Changes to an antibody Fv designed against ureidoglycolate hydrolase

The target is ureidoglycolate hydrolase from Hyphomicrobiales: MRTLTLQPITEAAFAPFGHLLRVPAVGLPRLDLIEDMQNLRPSARLRLSLSSIAATQLPVTIEQMERHVASSQAFLPLACEGYLVVVAPHGLEGKPDLEGLRAFSVPGDCCINYRADTWHRPFTALHGPARFAVLTFVAGAPEDDQFVPLPEPVRIVA

The starting Fv, numbered sequentially along each chain: VH: EVQLVESGGGLVQPGGSLRLSCAASGFTFGNPYIHWVRQAPGKGLEWLGEIYPYEGSTDYADSVKGRFTISADTSKNTAYLQMNSLRAEDTAVYYCARRLSSDDPGLMYYWGQGTLVTVSS VL: DIQMTQSPSSLSASVGDRVTITCRASQDIYSNLAWYQQKPGKAPKLLIYSADLLISGVPSRFSGSGSGTDFTLTISSLQPEDFATYYCQQHSNFPLTFGQGTKVEIK

In silico complex, binder last:
Amino acid sequence: MRTLTLQPITEAAFAPFGHLLRVPAVGLPRLDLIEDMQNLRPSARLRLSLSSIAATQLPVTIEQMERHVASSQAFLPLACEGYLVVVAPHGLEGKPDLEGLRAFSVPGDCCINYRADTWHRPFTALHGPARFAVLTFVAGAPEDDQFVPLPEPVRIVA
Amino acid sequence: EVQLVESGGGLVQPGGSLRLSCAASGFTFGNPYIHWVRQAPGKGLEWLGEIYPYEGSTDYADSVKGRFTISADTSKNTAYLQMNSLRAEDTAVYYCARRLSSDDPGLMYYWGQGTLVTVSS
Amino acid sequence: DIQMTQSPSSLSASVGDRVTITCRASQDIYSNLAWYQQKPGKAPKLLIYSADLLISGVPSRFSGSGSGTDFTLTISSLQPEDFATYYCQQHSNFPLTFGQGTKVEIK
């Protein structure tokens, strides 16, 4: 079983997978994010939703990954002390590249946006429960969300 | 195309046990969460529980908690409903179902054909 | 547990009629409401989720509305193939719960 240690997220390390989004400092203009949002199907509708999840304790074992082939997915924390982001590049045969798998710790006041078709894990709260908004585009079809089992489990440690 | 097939239904006496299976096939990628739902003859739908097979976490309706157990075998793409201490009111068609998306934990998009369980002396 | 109450229990209507079915939750479920259609001898079919999001391939004559505790399924022009029982289901909290169903009969 492969083991990965969490690394603090950086814009450079996350750039292949999406956007690290920060609220502008007081007094600066608002940040418009619509150019980062991707809706790749004409039939899909914007979906903006609120969610709440319990905290997860490390270590965690990852046995599958998911992707949203035709939609970006933004996570906008409302009350969060930190969260786990697990991502991977595309590998062979429509599967994630496990050698390129990355695990990040993200501060609770930072937002992220996954690019369309990015392999990732569901939002995972650390240090306490999280409340957050999710912005995505959905068509009510199987392509809205796809999962692949990993050929072997991956253990994520602090 | 995704298919879900329930099996293991039949006639059983009150107090007895029965194990139902839900075999999944025909998908390249699929949401792993599996629900069980039943429908008594001429009655409405009743959610029984859910399992996330890769982590084994489960939720149950109060009506079956302690008597029914949901489990899964990911190597066989199969979920199970173990039913113990069966009662006449457990007579129903039993369906398994799966989500469309991980973002919608309570939705049941893919359904099997159902398997009938009859609890009678 | 969140109780879901549908109205009416049954109805009869003619082809082309506008049909509405209501569903009331015992507490606020925001927009976390799904609608299912079930024909005799068949498994339920998901039509609408999150109150108003239509599943791909469902005819556009079906629509959903509402938030909070009161929700409506509308069939704008009833067709012969719409003879079925319709169930609402909340997906806000576990345990998941269904309404008792509304049987729609075509005159």

All structures and binding effects here are model predictions, and experiments could show something different.

The first candidate makes heavy-chain Y52D in CDR-H2 and D103W in CDR-H3. Tyr52 grazes target Gln64 and Arg121, and Asp103 hydrogen-bonds to target Gln73. Carrying these changes, the binder is predicted to attach far less firmly than the starting design, which remains the reference. No reliable binding mode emerges. A bulky indole may not fit the polar site of Asp103, though the pair is not separated.

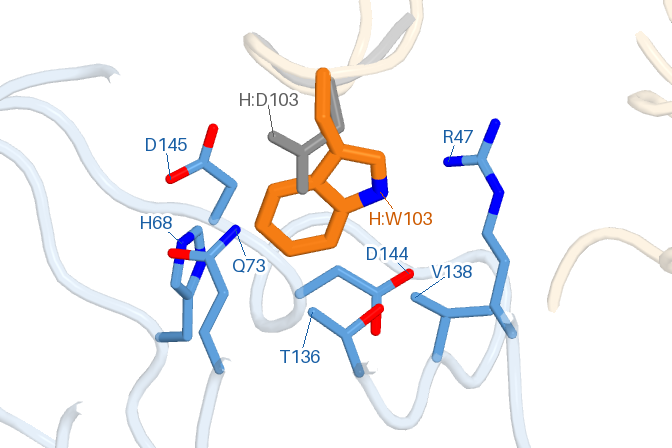
Heavy-chain D103W near target Arg47, Gln73 and Asp145, with the old side chain gray, the new one orange and the target blue. The close-ups each come from a single predicted structure, whose polar contacts are dashed; only those that persist from model to model count as bonds in the text.

Next come heavy-chain P32A in CDR-H1 and light-chain L53F in CDR-L2. Pro32 rests against target Gln64 and Phe147, and Leu53 against target Arg45 and Arg47. Here the changes sharply lower predicted binding, and the reference stays. The Fv has no dependable placement. Alanine lacks proline's ring and may loosen CDR-H1, but either change could be responsible.

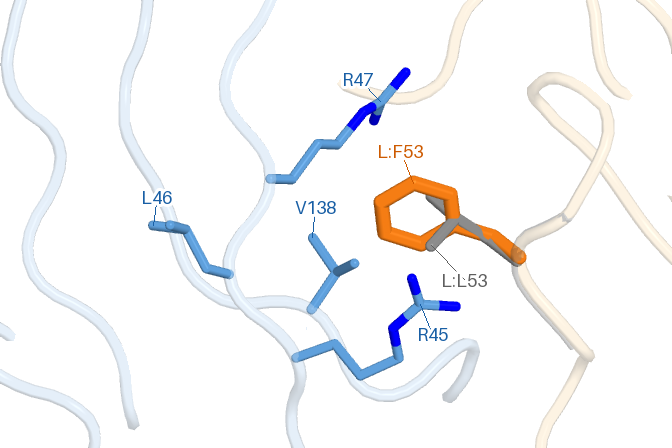
Light-chain L53F, overlaid on the reference pose, beside target Arg45, Arg47 and Val138.

Heavy-chain N31G in CDR-H1 is combined with Y109L and Y110W in CDR-H3. Asn31 lies against target Phe147, both tyrosines brush target Pro142, and Tyr109 also skims Gly140. According to the prediction, the trio makes the binder much worse at holding the target, so it is dropped. With the complex too uncertain to read, added flexibility in CDR-H1 and a disturbed CDR-H3 base are only possible explanations.

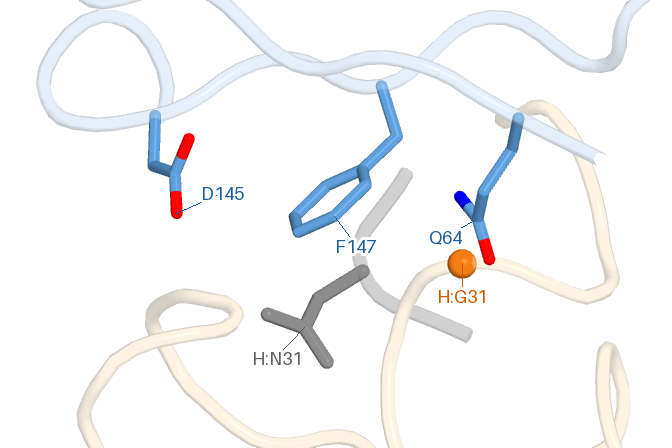
Heavy-chain N31G, overlaid on the reference pose, near target Gln64, Asp145 and Phe147.

Another candidate carries heavy-chain F29M, S102G and D103T. Phe29 in CDR-H1 covers target Gln146, Phe147 and Val148. Ser102 hydrogen-bonds to target Glu66 and Asp145 and leans on Phe147, while Asp103 bonds to Gln73. The set is predicted to be strongly unfavorable for binding and is not kept. No trustworthy arrangement is found. Glycine removes a hydroxyl well suited to the target's carboxylates, which plausibly contributes.

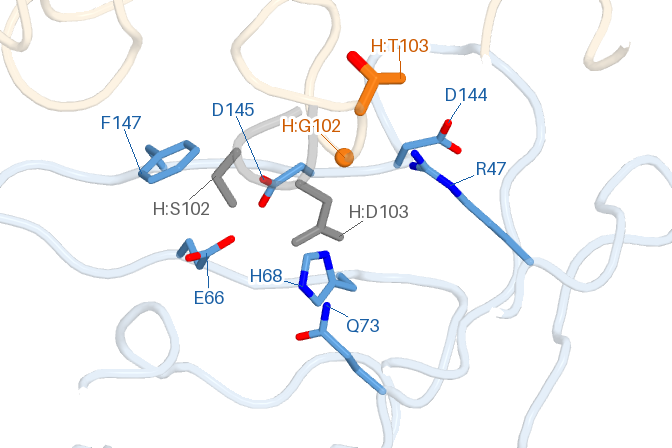
Heavy-chain S102G and D103T, overlaid on the reference pose, among target Glu66, Gln73 and Asp145.

Heavy-chain Y52D returns with its neighbor P53T and with Y49F in the light-chain framework. Tyr52 only grazes the target, Pro53 has no lasting contact, and Tyr49 sits on target Gly140. After these changes, the binder is predicted to bind more tightly, and this candidate becomes the reference. Asp52 makes no stable contact, Thr53 hydrogen-bonds to target Gln64, and Phe49 meets target Val138 as well as Gly140. Heavy-chain Tyr33 now reaches target Phe147, and Tyr54 trades target Glu63 for Glu66. A better-seated CDR-H2 may explain the gain. Since Y52D is tolerated here, D103W looks the likelier problem in the first candidate.

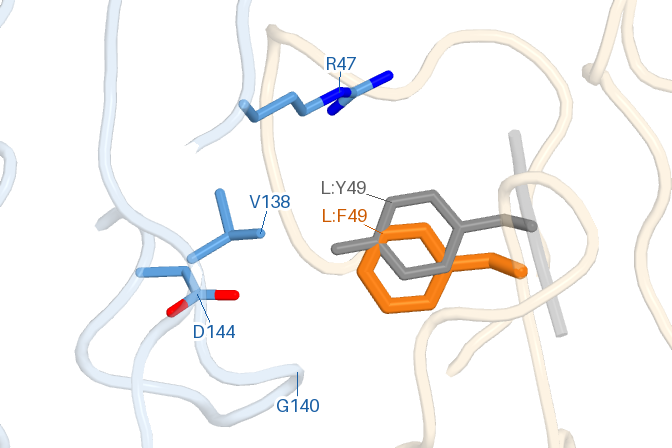
Light-chain Y49F beside target Val138 and Gly140.

The following candidate pairs heavy-chain L100P in CDR-H3 with light-chain D52N in CDR-L2. Leu100 lies along target Gly140, Ala141 and Pro142, and light-chain Asp52 forms a salt bridge with target Arg45. Carrying both, the binder is expected to attach less firmly, and the reference stands. Pro100 only skims target Asp145, and Asn52 has no steady partner. Losing nonpolar cover and losing a charge pair could each be costly.

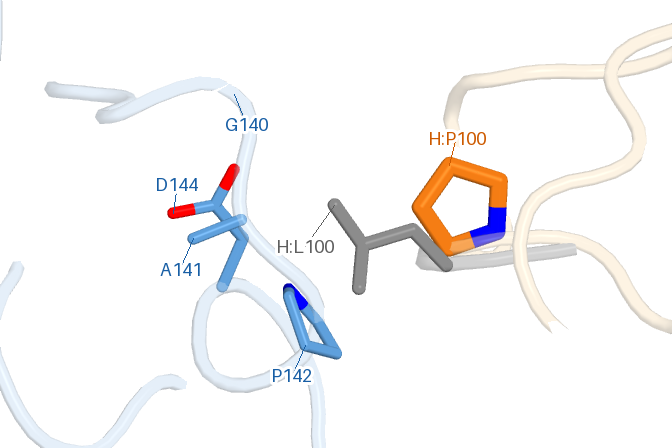
Heavy-chain L100P next to target Gly140, Ala141 and Pro142.

Heavy-chain P32F and S102Q are tried with light-chain I55V in CDR-L2. Pro32 and Ser102 both touch target Phe147, Ser102 bonds to target Glu66 and Asp145, and Ile55 rests on target Gly140. Here the changes greatly lower computed binding and are discarded. The model cannot place the Fv with confidence. Two larger side chains may crowd the area around Phe147.

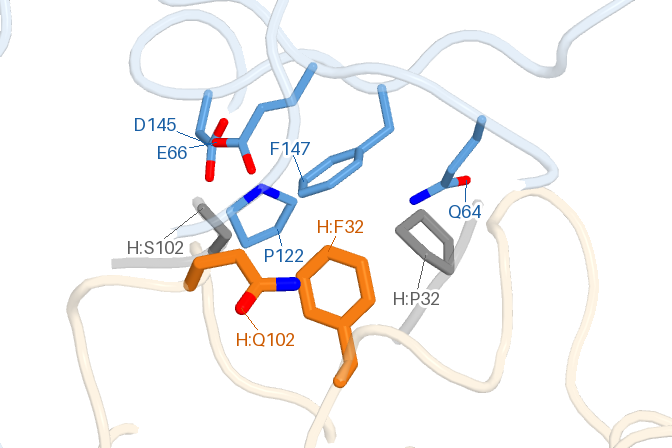
Heavy-chain S102Q and P32F near target Glu66, Asp145 and Phe147.

Heavy-chain E55D in CDR-H2 comes with light-chain L53I. In the reference, Glu55 contacts target Pro122 and Leu53 contacts target Arg45. According to the prediction, the pair makes the binder worse at holding the target, so neither is kept. The shorter Asp55 loses touch, and Ile53 meets target Val138 instead of Arg45. CDR-H1 gains backbone bonds to target Gln64, but heavy-chain Tyr33 leaves target Phe147 and Tyr54 leaves Glu66. The aromatic contacts may be worth more than the new bonds.

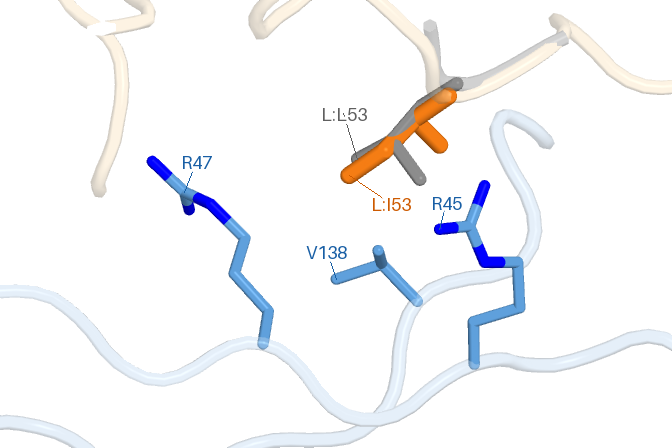
Light-chain L53I beside target Arg45, Arg47 and Val138.

Next are heavy-chain G30W in CDR-H1 and S101V in CDR-H3. Gly30 hardly reaches target Phe147, while Ser101 hydrogen-bonds to target Asp145. The pair is unfavorable for predicted binding, and the reference is unchanged. Trp30 spreads over target Gln64, Phe147 and Pro149 and adds hydrogen bonds. Val101 lies against target Asp144 and has no hydroxyl for Asp145. Placing a nonpolar group in this acidic patch may outweigh what tryptophan adds.

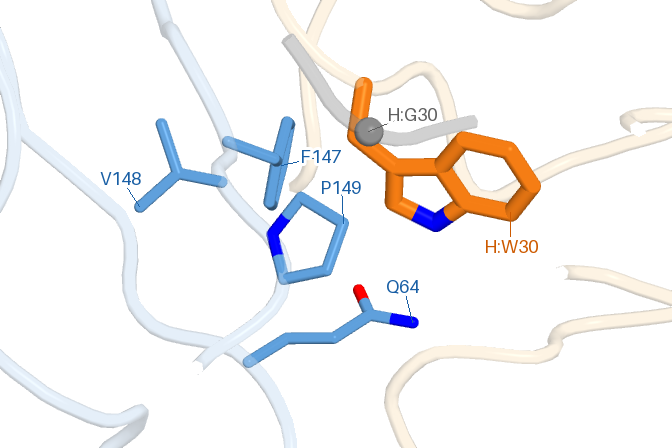
Heavy-chain G30W with target Gln64, Phe147 and Pro149.

Heavy-chain F29Y is combined with L107A in CDR-H3. Phe29 covers target Gln146, Phe147 and Val148, and Leu107 has no regular contact. After these changes, the binder is expected to bind more tightly, and both enter the reference. Tyr29 only brushes Phe147 and Val148, and Ala107 stays off the target. Elsewhere, light-chain Ser50 bonds to target Arg47 and Leu53 reaches target Val138. The changed residues' own contacts do not explain the gain, which may be indirect.

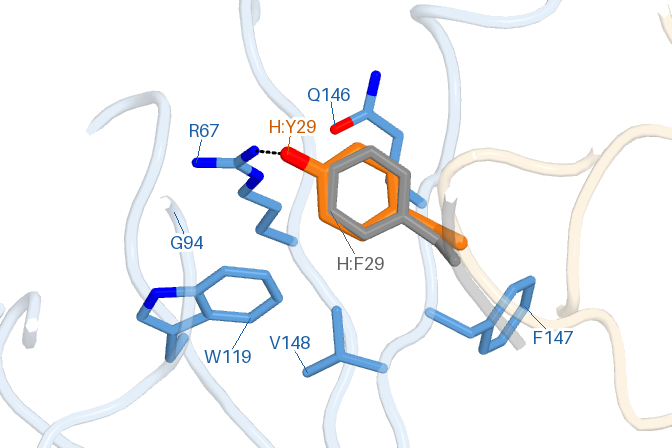
Heavy-chain F29Y near target Gln146, Phe147 and Val148.

Light-chain L53I and I55V now appear together. Leu53 lies against target Arg45 and Val138, and Ile55 against Gly140. Carrying the pair, the binder is predicted to attach less firmly, and the reference holds. Ile53 keeps the same partners, but Val55 scarcely reaches Gly140, and light-chain Ser50 loses its bond to target Arg47. Valine may be too short to cover the exposed backbone at Gly140, although isoleucine at 53 could also contribute.

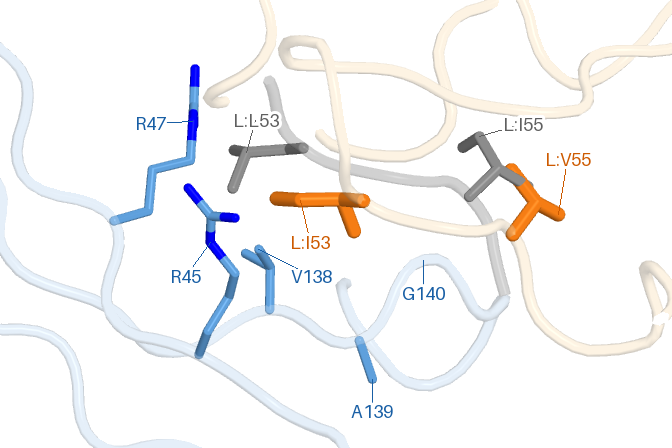
Light-chain L53I and I55V along target Arg45, Val138 and Gly140.

Light-chain L53F is then paired with H91Q in CDR-L3. Leu53 touches target Arg45 and Val138, and His91 has no persistent contact. Here the changes raise predicted binding, giving a new reference. Phe53 keeps both partners and adds target Ala139, while Gln91 stays clear of the target. Heavy-chain Asp103 gains a backbone bond to target Arg47, as light-chain Ser50 and Asp52 lose hydrogen bonds. The broad ring may suit this largely nonpolar patch, though H91Q could act indirectly. The earlier loss with L53F therefore probably reflects P32A or the different background.

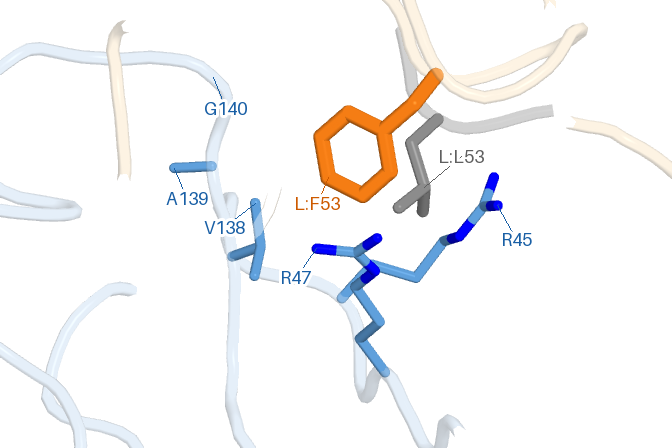
Light-chain L53F beside target Arg45, Val138 and Ala139.

Heavy-chain D104P and Y109D in CDR-H3 come with light-chain S56N in CDR-L2. Asp104 forms a salt bridge with target Arg47, and Tyr109 rests on target Pro142. Ser56 shares a backbone hydrogen bond with target Gly140 and touches Ala141. According to the prediction, the set makes the binder far worse at holding the target, and it is dropped. Pro104 and Asp109 lose contact, and Asn56 merely grazes the loop. The Fv shifts, breaking CDR-H2 bonds to target Gln64 and Glu66. Removing several anchors at once probably unseats it.

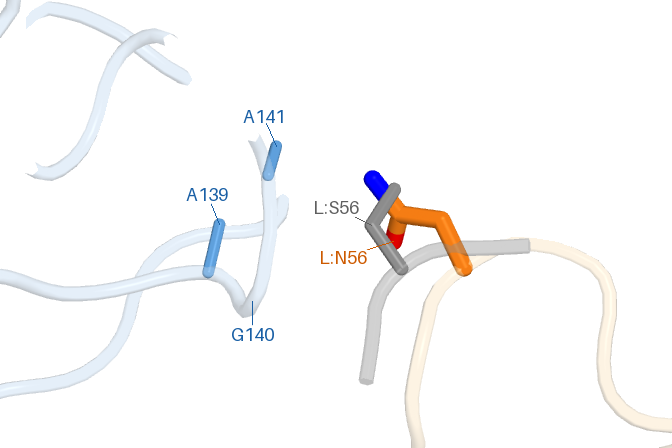
Light-chain S56N next to target Ala139, Gly140 and Ala141.

Heavy-chain G30S and Y33L both fall in CDR-H1. Gly30 skims target Gln64 and Phe147 through Pro149, and Tyr33 lies against Phe147. The pair is computed to be unfavorable for binding, so the reference stays. Ser30 hydrogen-bonds to Gln64 and the Phe147 backbone, but Leu33 hardly meets Phe147, and heavy-chain Thr53 loses its bond to Gln64. The missing aromatic ring may be the cost. As with Trp30, new bonds here accompany a loss, so glycine may also help shape the loop.

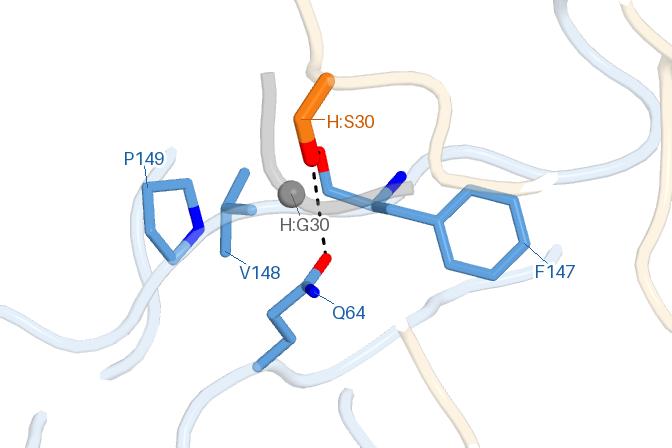
Heavy-chain G30S near target Gln64 and Phe147.

Heavy-chain Y54S in CDR-H2 is combined with Y110P in CDR-H3. Tyr54 nestles among target Gln64, Glu66, Arg121, Pro122 and Phe147 and hydrogen-bonds to Glu66, whereas Tyr110 just brushes target Pro142. After these changes, the binder is predicted to bind much more loosely, and they are not kept. Ser54 only grazes Arg121, Pro110 makes no contact, and heavy-chain Tyr33, Thr53 and Leu100 also lose contacts. Serine probably cannot fill the space tyrosine leaves, and proline may distort the base of CDR-H3.

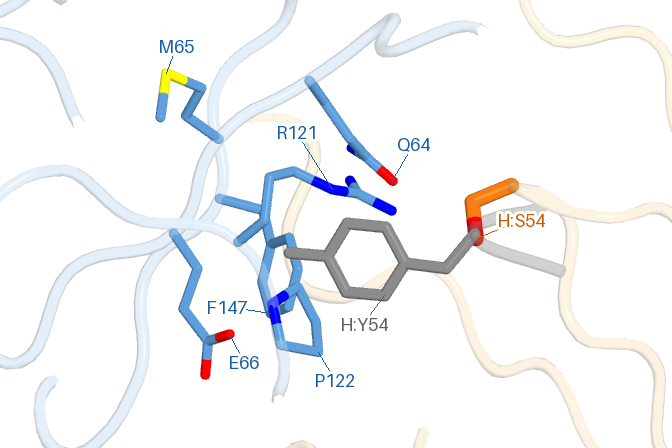
Heavy-chain Y54S among target Gln64, Glu66, Arg121, Pro122 and Phe147.

The best design carries heavy-chain F29Y, Y52D, P53T and L107A and light-chain Y49F, L53F and H91Q. It is predicted to bind far better than the start, with a confidently modelled interface.

Its sequence is: VH: EVQLVESGGGLVQPGGSLRLSCAASGFTYGNPYIHWVRQAPGKGLEWLGEIDTYEGSTDYADSVKGRFTISADTSKNTAYLQMNSLRAEDTAVYYCARRLSSDDPGAMYYWGQGTLVTVSS VL: DIQMTQSPSSLSASVGDRVTITCRASQDIYSNLAWYQQKPGKAPKLLIFSADFLISGVPSRFSGSGSGTDFTLTISSLQPEDFATYYCQQQSNFPLTFGQGTKVEIK

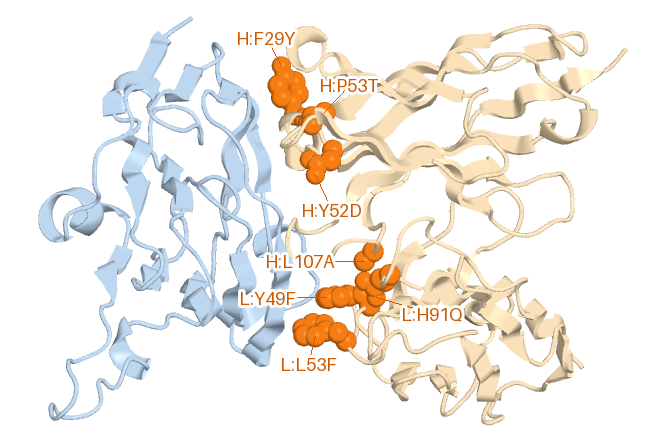
The final complex, with the target pale blue, the binder pale orange and the side chains that differ from the start as orange spheres.

The predictions favor rings around target Phe147, supplied by heavy-chain Pro32, Tyr33 and Tyr54, with Thr53 bonding to target Gln64. Target Glu66 and Asp145 suit the small hydroxyl side chains of heavy-chain Ser101 and Ser102. Acidic residues serve the neighboring sites: heavy-chain Asp103 at target Gln73, heavy-chain Asp104 at Arg47 and light-chain Asp52 at Arg45. The target stretch from Val138 to Pro142 favors nonpolar cover from heavy-chain Leu100 and Tyr109 and light-chain Phe49, Phe53 and Ile55, plus a backbone bond from light-chain Ser56.

Because every change is tested in combination, these preferences are inferences. The predictions argue against bulk at heavy-chain 102 and 103, prolines in CDR-H3, removing the acids that face arginines, and shortening the side chains that cover target Phe147 or Gly140. Extra contacts from heavy-chain position 30 do not appear to make up for losses elsewhere.